The starting design is a nanobody (VHH) that sits against a helical sequence from an Oscillospiraceae anaerobic benzoate catabolism transcriptional regulator. All structures and outcomes here are computed predictions, plausible but untested by experiment.

Target: MLNLKEIGNRIKKYRKQKGFTQAQLAEIIDISTIHMSHLETGSVAMSLECMIKICSTLEISPDDLLIGEFELNNNATIKQLAEITKNLSSDENKLLIDFALLLEKNKPNRN

Starting design: QGQLVESGGGLVQPGGSLRLSCADAGSTFSKSSLGWYRQAPGKERELVARIFSVGFTKYADFVKGRFTISRDNAKSTLYLQMNSLKPEDTAMYYCAKQVIDDSDTATDYWGQGTRVTVSA

Numbering is sequential along each chain and follows no antibody scheme. The binder covers the target's G19–T21 loop and the helices on either side. CDR2 lies over target K18, F20 and I28, while CDR3 meets the loop and reaches toward target K12, R15 and K16. Each design is made from and compared with the reference, the best design so far, which at first is the starting design.

The first design combines S33A in CDR1 with F52Y in CDR2. S33 grazes target G19, and F52 rests against target F20, Q24 and I28. The design is superior by the score and becomes the reference. A33 and Y52 keep the same partners, so the contacts do not explain the gain, and neither edit can be credited alone.

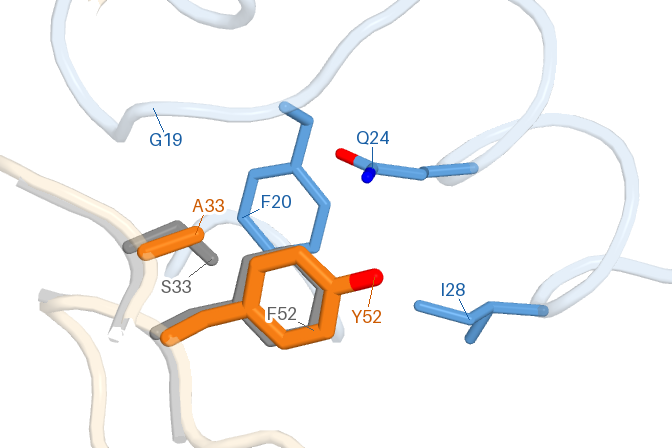
F52Y and S33A beside target G19, F20, Q24 and I28, with old side chains gray, new ones orange and target residues blue. Throughout, dashed lines are the polar contacts of just the one model drawn; the description keeps to bonds found in a majority of the models.

Next come K58R and Q98R. K58 forms a salt bridge with target E27, and Q98, in CDR3, hydrogen-bonds to target Q24 and the G19 backbone. By the score, the pair is far inferior, and the binder cannot be placed reliably. Arginine keeps the charge at 58 but cannot accept a hydrogen bond as glutamine can, which may matter at 98.

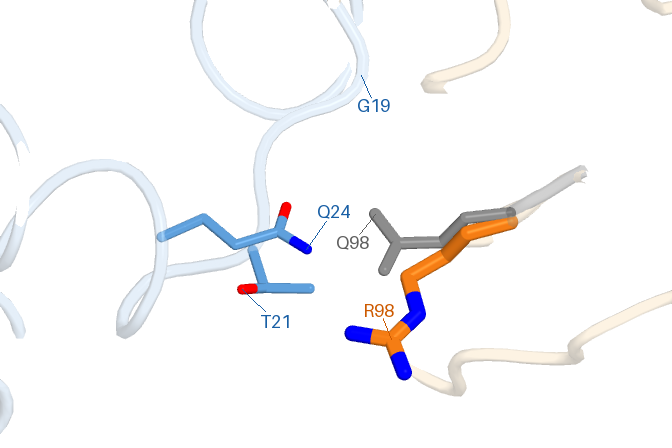
Q98R laid onto the reference pose, near target G19, T21 and Q24.

K31S and K58Q replace two lysines: K31 in CDR1, which brushes target Q17, K18 and G19, and K58 in CDR2, the partner of target E27. This design is superior by the score, and both edits carry forward. S31 keeps the light contacts, while Q58 gives up the salt bridge and only skims target E27 and I28. The bridge is evidently dispensable, and less positive charge may suit this lysine-rich site.

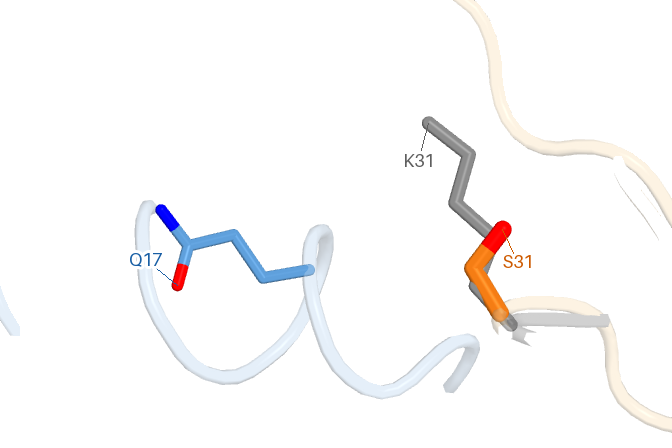
K31S beside target Q17.

F56R changes a CDR2 ring that leans on target I28. The result is far inferior by the score, with no dependable binding position. A charged, flexible side chain is probably a poor partner for that nonpolar surface.

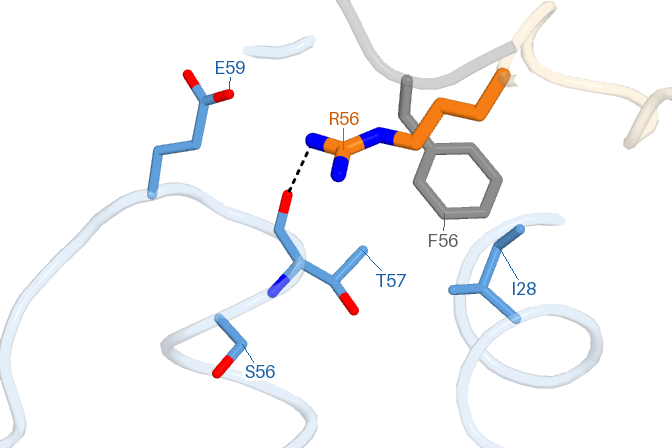
F56R near target I28, S56, T57 and E59.

Y52N puts a small amide in place of the ring lying against target F20, Q24 and I28. It proves far inferior by the score, and the binder's placement becomes uncertain. Asparagine is likely too short and polar to cover this largely hydrophobic patch.

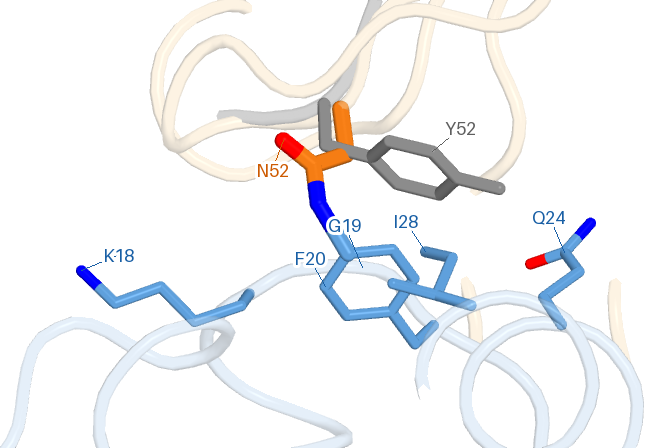
Y52N among target K18, G19, F20, Q24 and I28.

F56I exchanges the ring on target I28 for a branched aliphatic side chain. Superior by the score, this design becomes the reference. I56 holds on to target I28 and also meets T57, which suggests that its shape fits better here while preserving the nonpolar contact.

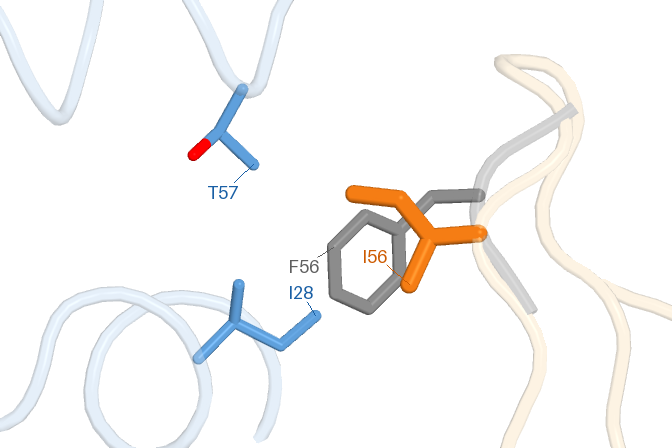
F56I with target I28 and T57.

Y52W and S53Q alter neighbors in CDR2, where Y52 covers target F20, Q24 and I28 and S53 hydrogen-bonds to the target's K18 backbone. The design is far inferior by the score, and no clear binding mode emerges. Both replacements are larger and may crowd a close-fitting surface, though either could be responsible.

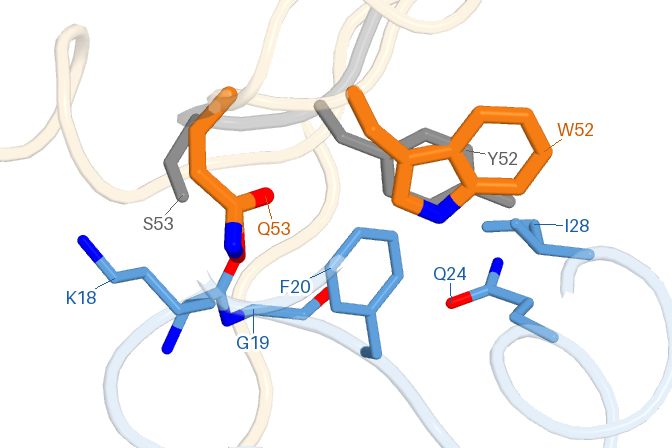
Y52W and S53Q near target K18, G19, F20, Q24 and I28.

Q98T and D104S both fall in CDR3. Q98 bonds to target G19 and Q24. D104 lies against target K12 and K16 and forms a salt bridge with R15, though it also sits near the like-charged E40. Together the edits are far inferior by the score and leave the complex poorly defined. Threonine may fall short of glutamine's partners, and serine cannot form the salt bridge.

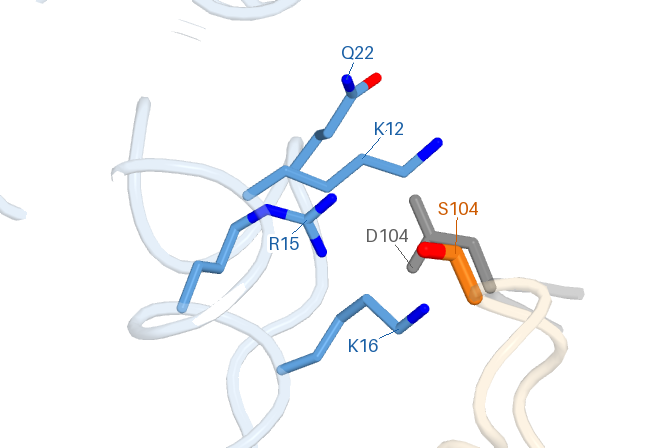
D104S laid onto the reference pose, near target K12, R15, K16 and Q22.

S53D swaps the serine bonded to the target's K18 backbone for an acid. By the score it is inferior. D53 still touches target K18, but the hydrogen bond is gone, plausibly because a carboxylate cannot donate one as a hydroxyl does.

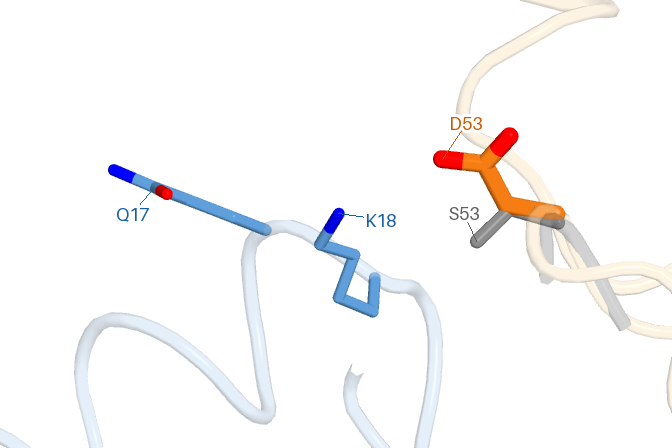
S53D beside target Q17 and K18.

V54Y enlarges a CDR2 residue nestled against target K18, F20 and E59. This design is far inferior by the score and yields no trustworthy placement. A space that suits valine may be too tight for a tyrosine ring.

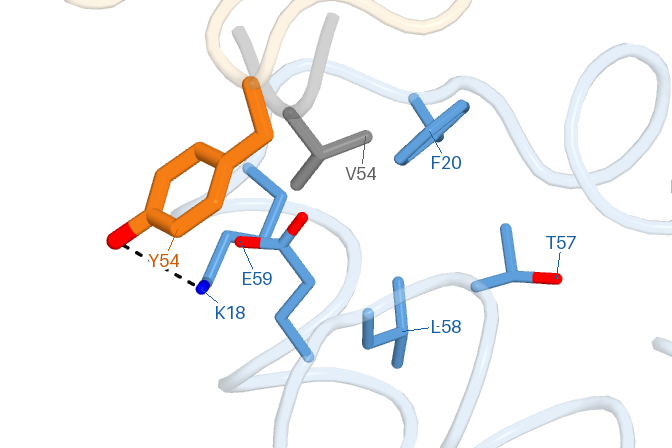
V54Y among target K18, F20, T57, L58 and E59.

A33S restores serine where alanine lightly meets target G19, and Y52H changes the ring on target F20, Q24 and I28. The combination is far inferior by the score. S33 gains a hydrogen bond to the target's G19 backbone, but H52 reaches only F20 and Q24, and binder V54 loses contact with target K18. The smaller, more polar ring probably costs more in packing than the new bond returns.

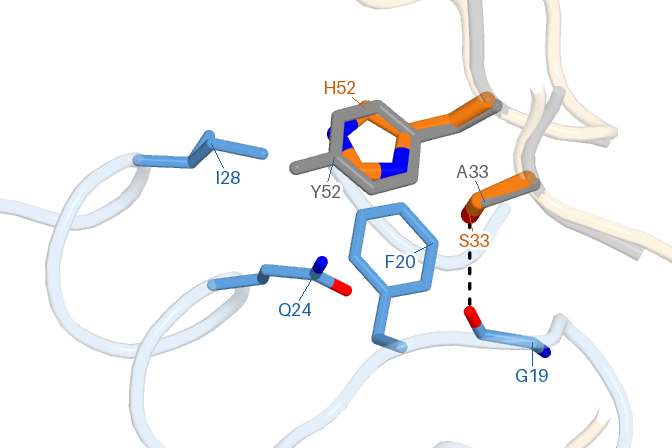
Y52H and A33S with target G19, F20, Q24 and I28.

S31P comes paired with D102R. S31 skims target Q17, K18 and G19, and D102, in CDR3, hydrogen-bonds through its backbone to target K16. The outcome is far inferior by the score, with the binder's position unresolved. Proline may reshape CDR1, or arginine may be repelled by the target's basic helix.

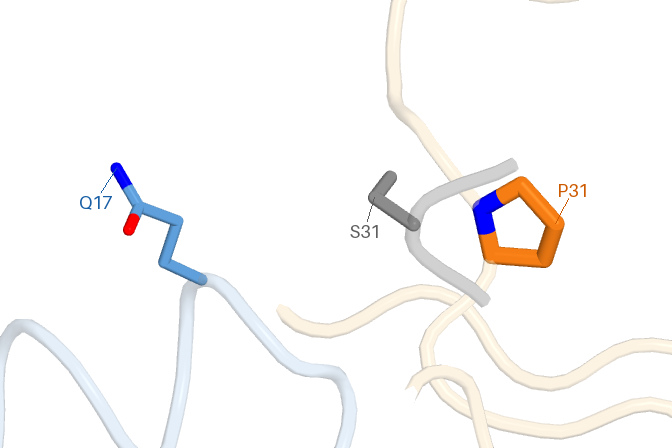
S31P laid onto the reference pose, beside target Q17.

Q98H alone replaces the amide that bonds to target Q24 and the G19 backbone. It is far inferior by the score, and the new contacts cannot be read with confidence. Histidine can form hydrogen bonds, but its rigid ring likely cannot reproduce glutamine's geometry.

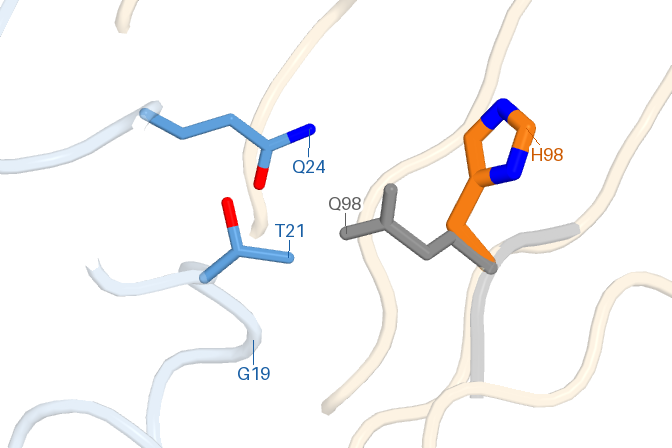
Q98H laid onto the reference pose, near target G19, T21 and Q24.

Y52T and I100N edit CDR2 and CDR3 at once. Y52 covers target F20, Q24 and I28, and I100 lies across target K16, G19, F20 and T21. Far inferior by the score, the design finds no settled position. Both edits remove hydrophobic bulk around target F20, a likely cause, although their shares cannot be separated.

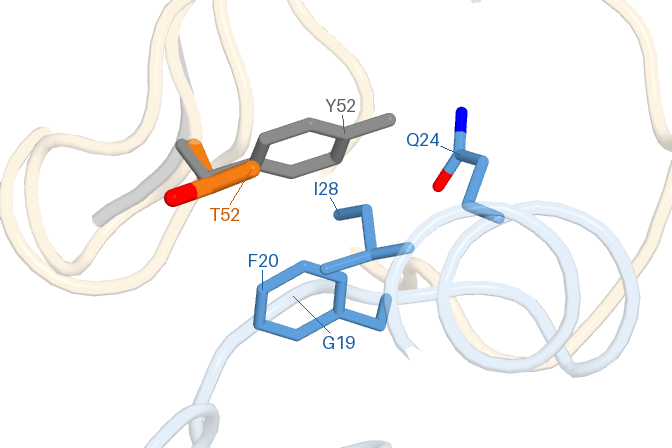
Y52T laid onto the reference pose, near target G19, F20, Q24 and I28.

Y52R puts a long, charged side chain where tyrosine meets target F20, Q24 and I28. By the score this is far inferior, and the docking is uncertain. Length apparently does not substitute for an uncharged aromatic face.

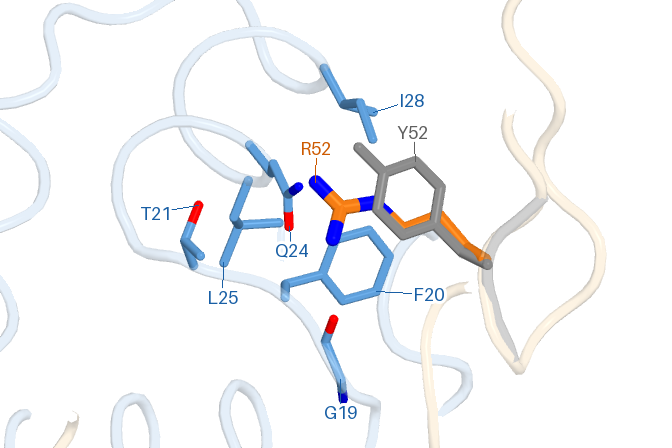
Y52R among target G19, F20, T21, Q24, L25 and I28.

Q98R now appears on its own, replacing the glutamine bonded to target G19 and Q24. The design is far inferior by the score. The binder adopts a different pose, in which R98 forms a salt bridge with target D30. Arginine seems not to fit the original arrangement, which could also account for the earlier result with K58R.

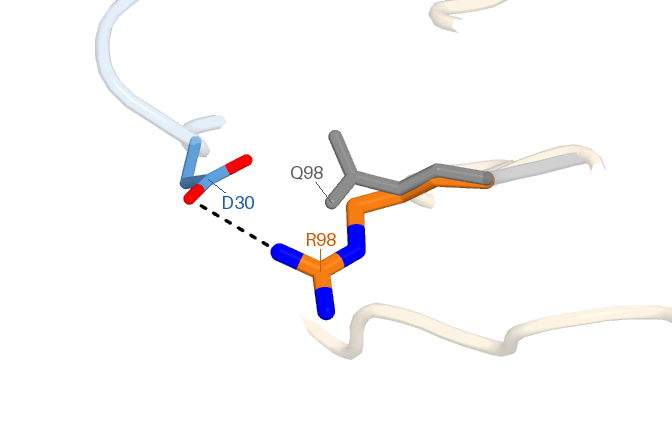
Q98R and target D30, with the reference binder laid onto the variant's pose.

S31K returns lysine to a position in light contact with target Q17, K18 and G19, while Q98F replaces the partner of target G19 and Q24. The pair is far inferior by the score and gives no reliable complex. Phenylalanine cannot make glutamine's side-chain hydrogen bonds, which is the likelier cause, though the added charge may contribute.

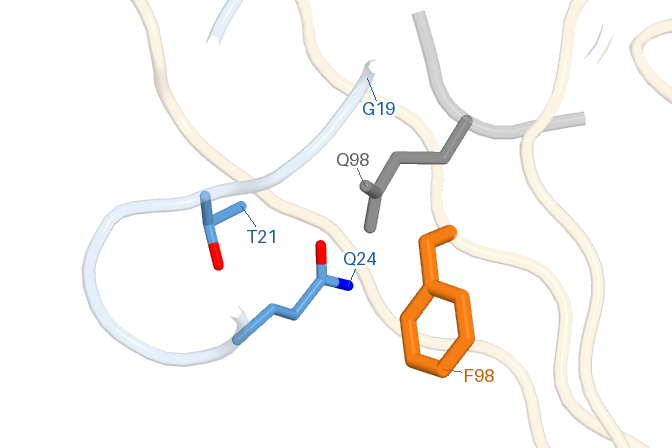
Q98F near target G19, T21 and Q24.

I100M substitutes an unbranched side chain for the isoleucine spanning target K16, G19, F20 and T21. It is inferior by the score. M100 retains target G19 and F20 but loses K16 and T21, suggesting that branched shape matters here as well as hydrophobicity.

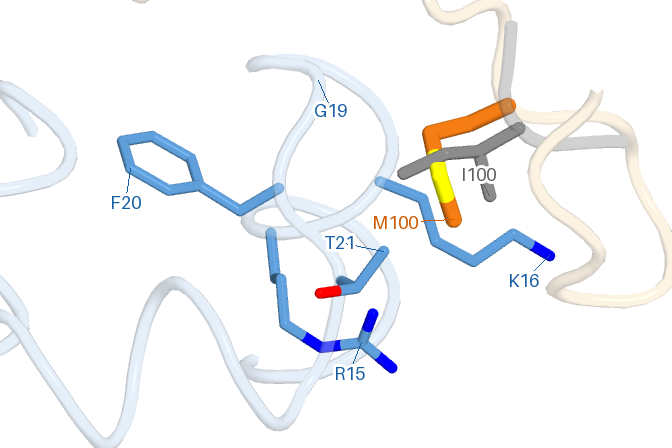
I100M with target R15, K16, G19, F20 and T21.

The best design overall is the reference established by F56I, carrying K31S, S33A, F52Y, F56I and K58Q. It is far superior to the starting design by the score, and its interface is predicted with moderate confidence.

Final design: QGQLVESGGGLVQPGGSLRLSCADAGSTFSSSALGWYRQAPGKERELVARIYSVGITQYADFVKGRFTISRDNAKSTLYLQMNSLKPEDTAMYYCAKQVIDDSDTATDYWGQGTRVTVSA

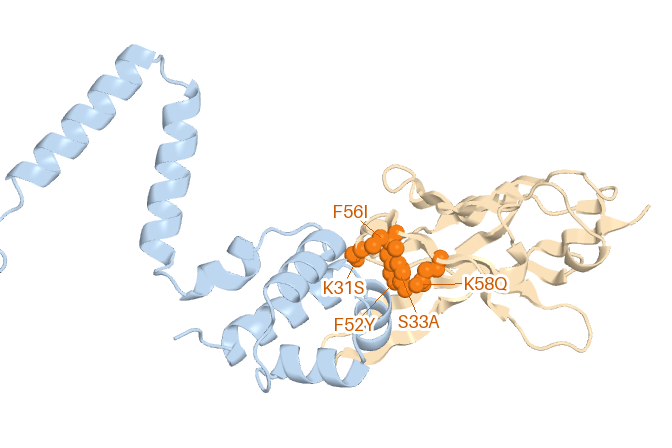
The whole final complex, with the target pale blue, the binder pale orange and the side chains that differ from the start as orange spheres.

Against this target, the predictions favor a binder that covers target F20 and I28 with closely fitted, mostly nonpolar side chains: tyrosine at 52, compact valine at 54, and branched isoleucines at 56 and 100. They also favor hydrogen bonds from binder S53 to the target's K18 backbone and from binder Q98 to target G19 and Q24. D102 and D104 are worth keeping opposite the basic helix, and small residues at 31 and 33 and a neutral one at 58 appear suitable, although the evidence for these positions comes only from paired edits. The changes to avoid are arginine at 52 or 56, a small polar residue at 52, a bulky ring at 54, an acid at 53, methionine at 100, and replacement of the glutamine at 98.